Mutating an antibody Fv against isochorismatase

The target was isochorismatase from Thiopseudomonas alkaliphila.

Target sequence: MLMTAEQSLLLLIDMQDKLVAAVDQPQQLVANCQWLLKLSQLLKVPIAATEQYAKGIGPTVAALQPYLEQVTVVDKTVFSCLASADFSQHYPLAQYQQFVLCGIEAHACILQTALQLLAQNKQVFVVVDSISARQPQDTHYALQRMQQQGAVLVTKEMVGFEWLRDAKHPAFKTFSQEFLR

Starting Fv, with the heavy chain (HC) and light chain (LC) each numbered sequentially: VH: DVQLQESGPSLVKPSQTLSLTCSVTGDSVEDHKWSWIRKFPGNRLEYMGYVGYGDYASYNPSLKSRISITRDTSKNQYYLDLNSVTTEDTATYYCANEKFDYWGQGTLVTVSA VL: DIVLTQSPATLSVTPGNSVSLSCRASQSIFTVLHWYQQKSHESPRLLIKYSTRLQSGIPSRFSGSGSGTDFTLSINSVETEDFGMYFCQQLFMKPYTFGGGTKLEIK

Folding the sequences together gives this model.
């Protein structure tokens, strides 16, 4: 099953300063999430974003904020985004079929969100080079568990090529020149 | 139980900076995101922006770089600064929480020479 | 920016009758639309959240409906305290925007 721009929601989960500082390869994670946000803006794919207990943990990293200026970032204390009433009200499940997940932590908010989306018969794509956790082992087993339950593991470039579909797409030149480096 | 109250000058001269304070009681300023909204003559409402966690602020692009929203958690207040005002900035200014279920009473600010 | 168009601009009604106020969005905002009442010299008062959810303390004669681009606020059996301005607001995408308002006045 290929991702389509028309059916996809990019979901950026909990990319907050205090959390990101502690995860494996935090600079690469931020760069890859930024890449996905820029791609989503280029291709007009909707972006949803969450923050975990932002009053205590703080805001999303500054490097990502410019790409979220039009996005209502939903604050939550539950780990699964789907368990948040505010998230469900802003991003009703019925409006989207494909959920493209990036952010942290792989074994916590990512895992629980992915499994609950799968239980709602949604297509879940986990962008493996755009997720992380404090321990690489937690990422490893979280990905294994999500895949075993039907999540599709992808890389950020797979997202780009599948949303574009065709080198004749009006945005392909921009994609090739600005994203494929 | 949550109450917001605007304070500041009611008259500002063109080219000056409009500065307003919102005092919050019944809740802590550090616990939420807090917004400014204004209502022009003729009943047009405009969302101006907010300040939130970590002092992060987000602004309506229509105000470009002349707006600043800040907070002081020790005083339980947050602030609006609007630079280089013109007569078109004459409005009633409201503070509100981000969910817009608590509003201040509003303060009319007139910009005139 | 998402534009919200409210109609009619003015609605005259005899107390006891029912009315419906329209808000149309320039693009889909799903159900992320709030309704406010504002009387003269008062701040806006939140009536309806997320298109249909009545705010605590608001009389049950107020109700909301709609999703996507077309939204309606209904007032069943209008009372004299209901006269004033009504605004819709989208919170789906920043900057949050308001409609131009509908004035509800006595006929």
């Amino acid at each position: 099953m290929l991702m389509t721009a028309e059916q996809s929601l990019l979901l950026l989960i909990d990319m907050q300063d205090k959390l990101v500082a502690a995860v494996d390869q935090p600079q690469q994670l931020v760069a890859n999430c930024q890449w996905l946000l820029k791609l989503s803006q280029l291709l007009k794919v909707p972006i949803a974003a969450t923050e975990q207990y932002a009053k205590g943990i703080g805001p999303t990293v500054a490097a990502l904020q410019p790409y979220l200026e039009q996005v209502t970032v939903v604050d939550k204390t539950v780990f699964s985004c789907l368990a948040s009433a505010d998230f469900s009200q802003h991003y009703p499940l019925a409006q989207y079929q494909q959920f493209v997940l990036c952010g942290i932590e792989a074994h916590a908010c990512i895992l629980q969100t992915a499994l609950q989306l799968l239980a709602q018969n949604k297509q879940v794509f986990v962008v493996v080079d755009s997720i992380s956790a404090r321990q690489p082992q937690d990422t490893h087993y979280a990905l294994q568990r999500m895949q075993q339950q039907g999540a599709v593991l992808v890389t950020k470039e797979m997202v780009g090529f599948e949303w574009l579909r065709d080198a004749k797409h009006p945005a392909f030149k921009t994609f090739s020149q600005e994203f494929l480096r | 139980d949550v109450q917001l109250q605007e304070s500041g000058p009611s008259l500002v001269k063109p080219s000056q900076t409009l500065s307003l304070t919102c005092s919050v009681t019944g809740d802590s300023v550090e616990d939420h995101k807090w917004s400014w909204i204004r209502k022009f003559p003729g009943n047009r409402l405009e969302y101006m922006g907010y300040v939130g966690y970590g002092d992060y602020a987000s602004y309506n692009p229509s105000l470009k770089s002349r707006i600043s929203i800040t907070r002081d958690t020790s005083k339980n207040q947050y602030y609006l600064d609007l630079n280089s005002v013109t007569t078109e900035d004459t409005a009633t200014y409201y503070c509100a929480n981000e969910k817009f279920d608590y509003w201040g009473q509003g303060t009319l600010v007139t910009v005139s020479a | 920016d998402i534009v919200l168009t409210q109609s009619p601009a003015t609605l005259s009604v005899t107390p006891g009758n029912s009315v419906s106020l329209s808000c149309r969005a320039s693009q889909s905002i799903f159900t992320v639309l709030h309704w406010y009442q504002q009387k003269s010299h008062e701040s806006p008062r939140l009536l309806i959240k997320y298109s249909t959810r009545l705010q605590s303390g608001i009389p049950s004669r107020f109700s909301g409906s709609g999703s996507g681009t077309d939204f309606t606020l209904s007032i069943n059996s209008v009372e004299t305290e209901d006269f004033g301005m009504y605004f819709c607001q989208q919170l789906f995408m920043k900057p949050y925007t308001f409609g131009g308002g509908t004035k509800l006045e006595i006929k």

All structures and binding effects here were computed, and confirming them would take experiments.

Step 1 was HC K33A, at a CDR-H1 lysine that only grazed target E51 and V73. Predicted binding was sharply reduced, and the variant could not be placed on the target with confidence. Such light contact hardly explained the loss, though the positive charge may have complemented E51, or the long side chain may have supported the loop.

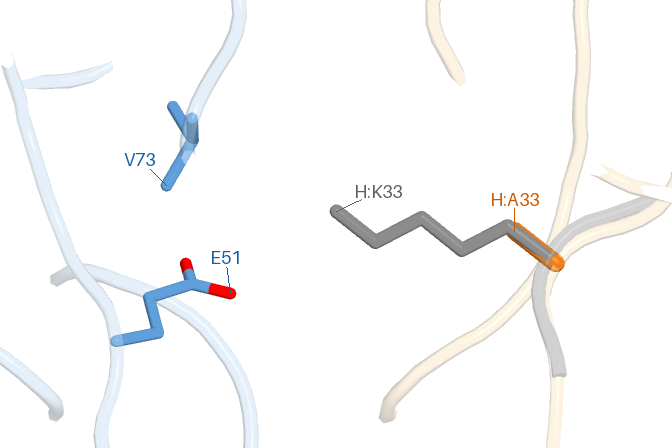
HC K33A overlaid on the baseline pose near target E51 and V73, with the old side chain in gray, the new one in orange and target residues in blue. Throughout, dashed lines are the polar contacts of just the one model drawn; some don't hold up in repeat predictions, and the text doesn't count them.

Step 2 combined HC Y53R + LC R53V. The tyrosine, in CDR-H2, lay against target A54 and K55, while the arginine, in CDR-L2, rested on target Q89. The pair ranked far worse than the baseline, with no reliable binding position. An arginine beside K55 may have replaced aromatic packing with charge repulsion, but the two mutations could not be judged separately.

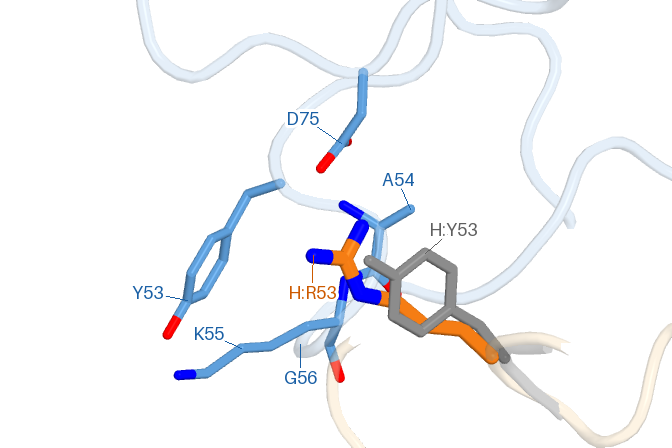
HC Y53R overlaid on the baseline pose, with target Y53, A54, K55, G56 and D75.

In step 3, LC V32K changed a CDR-L1 valine that sat against target H90. It came out far behind in the prediction, and the complex became uncertain. A long, charged lysine was probably hard to accommodate where a compact hydrophobic group had met the histidine.

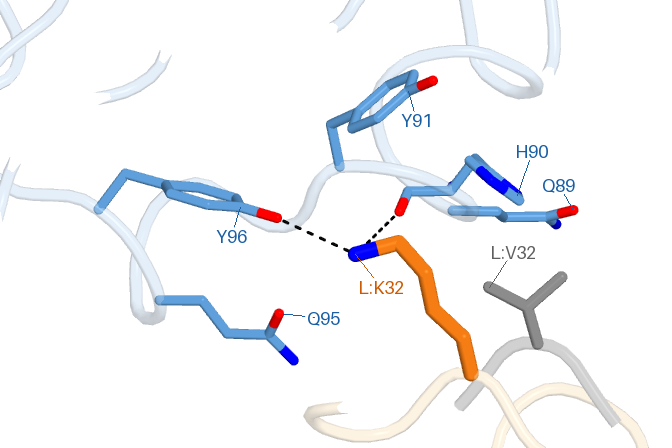
LC V32K beside target Q89, H90, Y91, Q95 and Y96.

Step 4, LC M93S, shortened a CDR-L3 methionine in contact with target Q70. The mutation was predicted to impair binding and left no dependable model of the interface. Serine likely lacked the reach and nonpolar surface to lie along the glutamine.

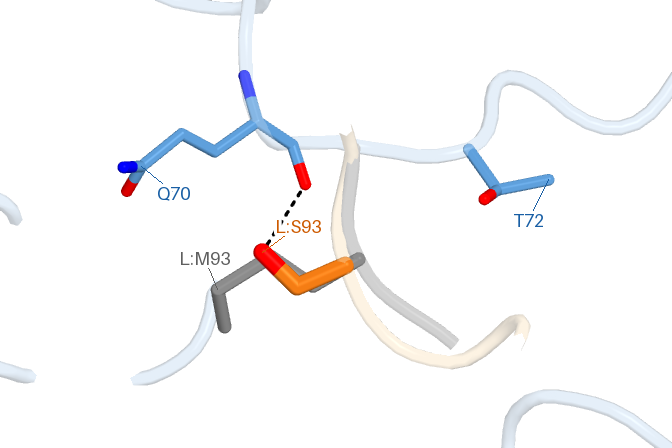
LC M93S with target Q70 and T72.

Step 5 exchanged aromatics through LC Y50F + LC F92W. The CDR-L2 tyrosine had touched target Q89 and H90, and the CDR-L3 phenylalanine had touched target Y91. Predicted binding was essentially unchanged, so the starting design remained the baseline. LC F50 kept Q89 but lost H90, while LC W92 kept Y91 and reached target P46. Elsewhere, LC F30 lost contact with target P92, and the backbone hydrogen bond from LC L91 to target T72 disappeared. The gains and losses may have roughly cancelled.

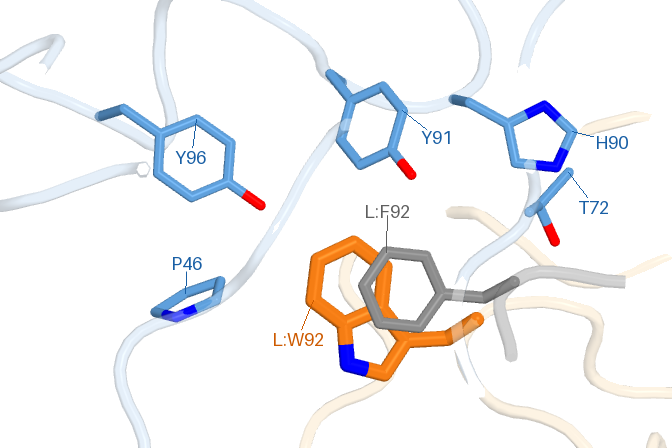
LC F92W among target P46, T72, H90, Y91 and Y96.

Step 6 was HC Y53S + LC K94I. The tyrosine had covered target A54 and K55, and the CDR-L3 lysine had lain against target Q70, their backbones joined by a hydrogen bond. This variant ranked much worse, and its position on the target was unresolved. Serine offered little of the ring's surface, and a branched isoleucine might have disturbed the backbone pairing. Either could have been responsible.

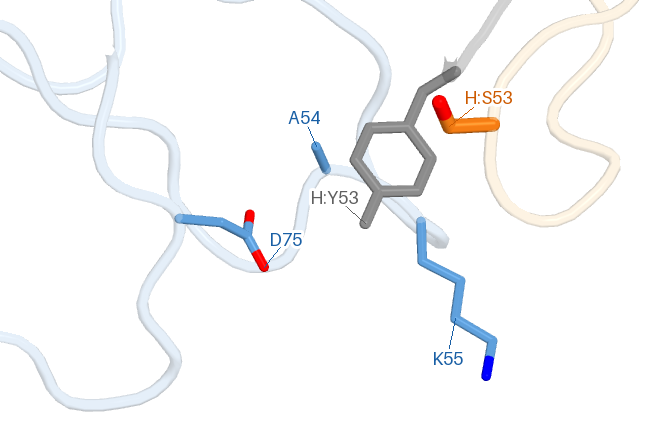
HC Y53S near target A54, K55 and D75.

In step 7, LC V32F + LC Y50N altered the valine next to target H90 and the tyrosine spanning target Q89 and H90. Together they were predicted to impair binding severely, and no trustworthy complex emerged. Phenylalanine may have crowded the valine's space, asparagine may have removed useful aromatic packing, or both.

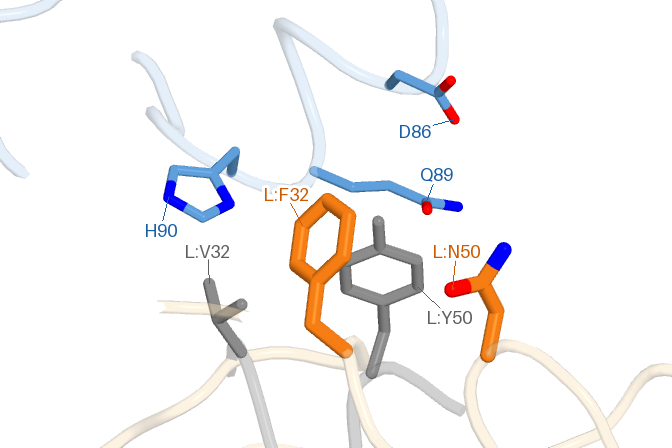
LC V32F + LC Y50N with target D86, Q89 and H90.

Step 8 paired LC R53H + LC Y96V. The arginine had contacted target Q89, and the CDR-L3 tyrosine had formed a hydrogen bond with target T72. The variant came out behind in the prediction, without a clear binding arrangement. Both replacements were shorter and might have left gaps, though their separate effects were unknown.

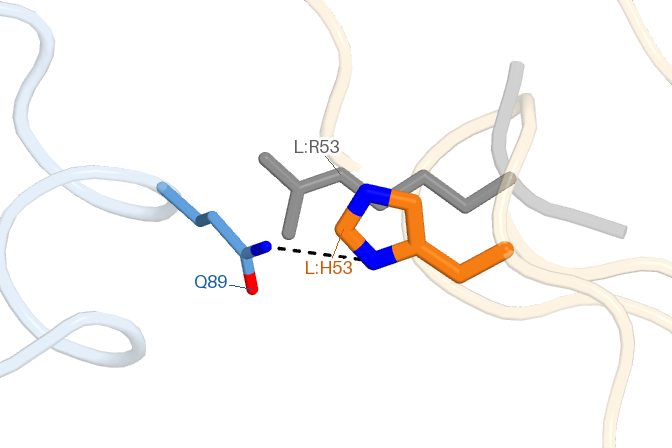
LC R53H next to target Q89.

Step 9 introduced LC S51A + LC L91T. The CDR-L2 serine had no consistent target contact, while the CDR-L3 leucine made a backbone hydrogen bond to target T72. Predicted binding was improved, and both mutations entered the baseline. LC T91 kept the bond to T72 and gained a backbone hydrogen bond to target H90, whereas LC A51 still made no lasting contact. Meanwhile, LC F92 lost its packing against target Y91, and LC Y96 lost its hydrogen bond to T72. The smaller threonine may have let the loop settle toward H90, but an indirect contribution from the alanine remained possible.

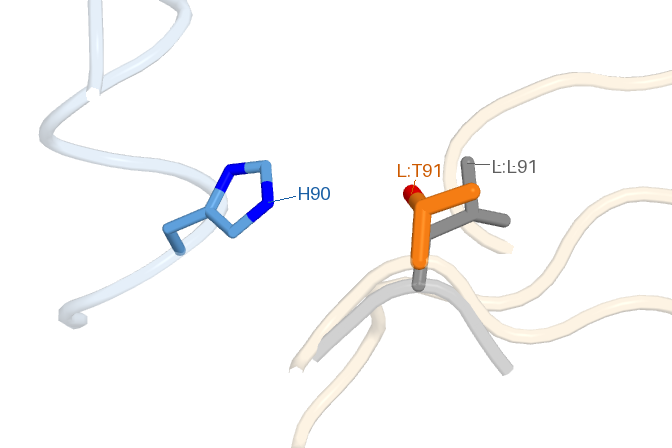
LC L91T beside target H90.

Step 10, HC D31N, neutralized a CDR-H1 aspartate that lay against target K55 and formed a salt bridge with it. The variant ranked about level with the baseline and was not kept. Asparagine preserved the packing without the salt bridge, suggesting that the charge added little. Exposed ion pairs often contribute only modestly because water competes for both partners.

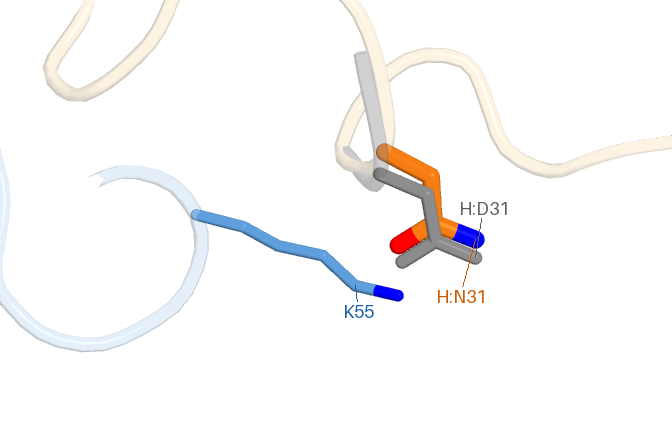
HC D31N next to target K55.

Step 11 tried HC E30Q + LC F30W. The CDR-H1 glutamate only brushed target K55, whereas the CDR-L1 phenylalanine nestled against target P92, Q95 and Y96. Predicted binding was greatly reduced, and the Fv had no convincing placement. Tryptophan may have been too bulky for that patch, although losing a negative charge near K55 could also have mattered.

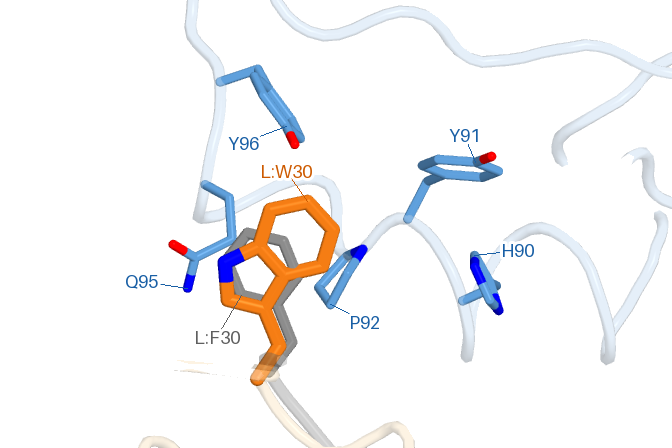
LC F30W among target H90, Y91, P92, Q95 and Y96.

Step 12 was HC D31N + HC Y56K, changing the aspartate paired with target K55 and a CDR-H2 tyrosine that both touched target Q65 and hydrogen-bonded to it. The combination ranked worse. Both new residues stayed in contact with their partners, but the salt bridge and hydrogen bond were gone. Since HC D31N alone had made little difference, HC Y56K was the likelier cause, perhaps because a flexible lysine could not replace a rigid ring presenting a hydroxyl to Q65.

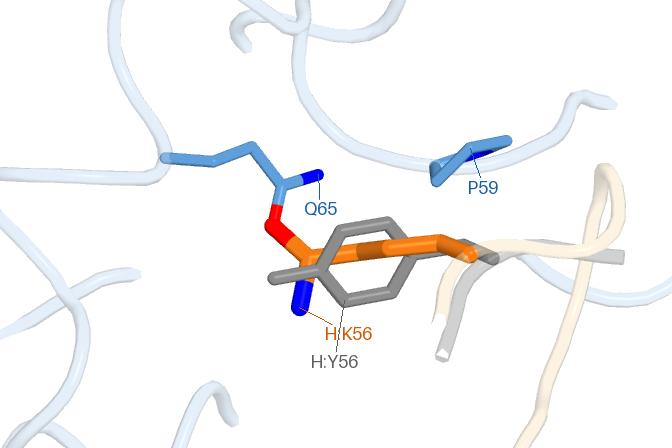
HC Y56K with target P59 and Q65.

In step 13, HC G54S + LC Y96F changed a CDR-H2 glycine at the edge of contact with target P59 and a tyrosine that by then only skimmed target T72. The pair came out ahead in the prediction and was carried forward. HC S54 now rested against P59, while LC F96 remained in marginal contact with T72. Serine plausibly filled a small gap, and the tyrosine hydroxyl may have been expendable once its hydrogen bond had gone. Neither mutation was tested alone.

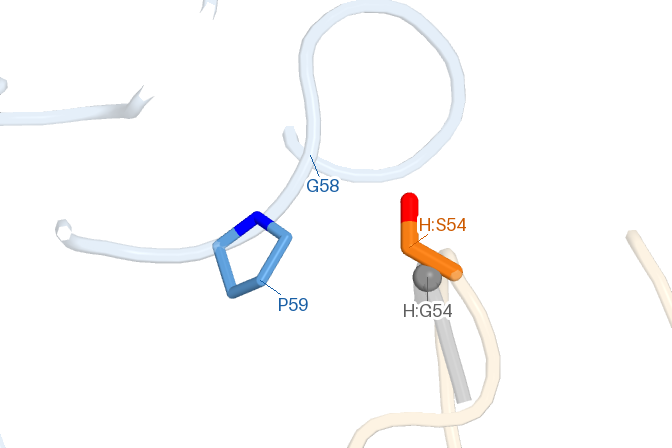
HC G54S beside target G58 and P59.

Step 14, LC K94Q, replaced a lysine that now lay along target E69 and Q70 and still shared a backbone hydrogen bond with Q70. The variant fell far behind in the prediction, with no well-defined complex. Glutamine could in principle have made the same backbone bond, so the side chain appeared to matter, possibly through its length and its positive charge near E69.

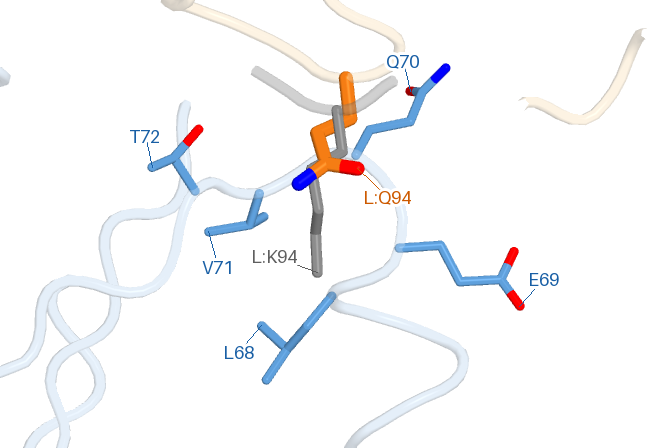
LC K94Q along target L68, E69, Q70, V71 and T72.

Step 15 was HC H32Q, at a CDR-H1 histidine with no persistent target contact. It was predicted to improve binding and joined the baseline. The glutamine did not engage the target consistently either, so direct contacts did not explain the gain. An effect on the loop's shape was one possibility.

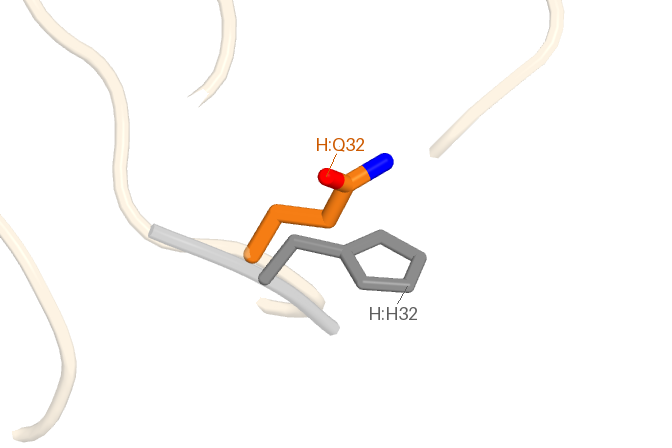
HC H32Q, with no target residue near enough to be shown.

Step 16 combined HC Y53D + LC F92L. The tyrosine still covered target A54 and K55, while the phenylalanine now leaned on target H90 and made a backbone hydrogen bond to target T72. The variant ranked far worse, could not be positioned reliably and was dropped. Both mutations removed aromatic surface, and any attraction between the new aspartate and K55 was apparently too little to compensate.

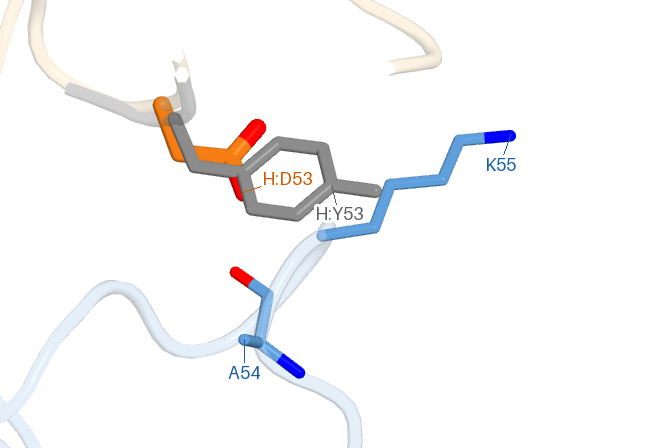
HC Y53D overlaid on the baseline pose, with target A54 and K55.

The best design was the baseline reached in step 15, carrying HC H32Q + HC G54S + LC S51A + LC L91T + LC Y96F. It ranked far better than the starting Fv, and its interface was predicted with confidence.

Final sequence: VH: DVQLQESGPSLVKPSQTLSLTCSVTGDSVEDQKWSWIRKFPGNRLEYMGYVGYSDYASYNPSLKSRISITRDTSKNQYYLDLNSVTTEDTATYYCANEKFDYWGQGTLVTVSA VL: DIVLTQSPATLSVTPGNSVSLSCRASQSIFTVLHWYQQKSHESPRLLIKYATRLQSGIPSRFSGSGSGTDFTLSINSVETEDFGMYFCQQTFMKPFTFGGGTKLEIK

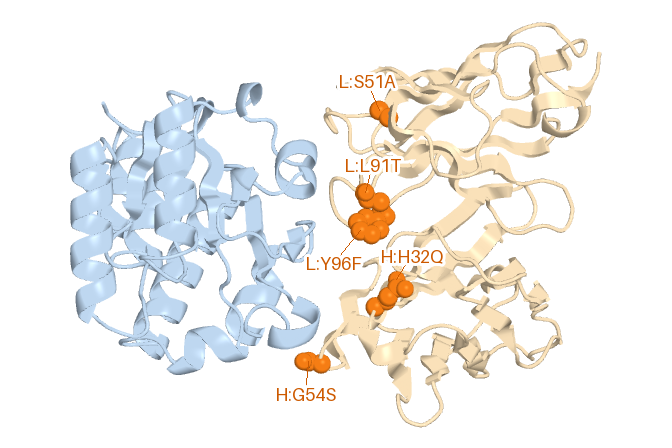
The whole final complex, with the target in pale blue, the binder in pale orange and side chains that differ from the start as orange spheres.

Around the target stretch from Q89 to Y96, the predictions favored closely sized hydrophobic side chains: phenylalanine at LC 30 against P92, Q95 and Y96, a compact valine at LC 32 against H90, and aromatics at LC 50 and LC 92 against Q89 and H90. The last two tolerated a joint swap to other aromatics. Along the target loop from E69 to T72, they favored a long methionine at LC 93, lysine at LC 94, and backbone hydrogen bonds from LC T91, F92 and K94. The final model also included a salt bridge from framework HC K64 to target E69 and a hydrogen bond from LC T31 to target Q89, neither probed by mutation.

In the HC loops, the predictions favored tyrosine at HC 53 over target A54 and K55, tyrosine at HC 56 beside target Q65 and, as part of a paired change, a small serine at HC 54 against target P59. Either aspartate or asparagine served at HC 31. Glutamine at HC 32 and lysine at HC 33 were preferred despite little or no direct contact.

For predicted binding, the clearest things to avoid were lysine at LC 32, cutting back HC K33 or LC M93, and trading LC K94 for glutamine. Paired mutations also argued, less directly, against enlarging LC F30 or removing the aromatic rings at HC 53, HC 56, LC 50, LC 92 and LC 96.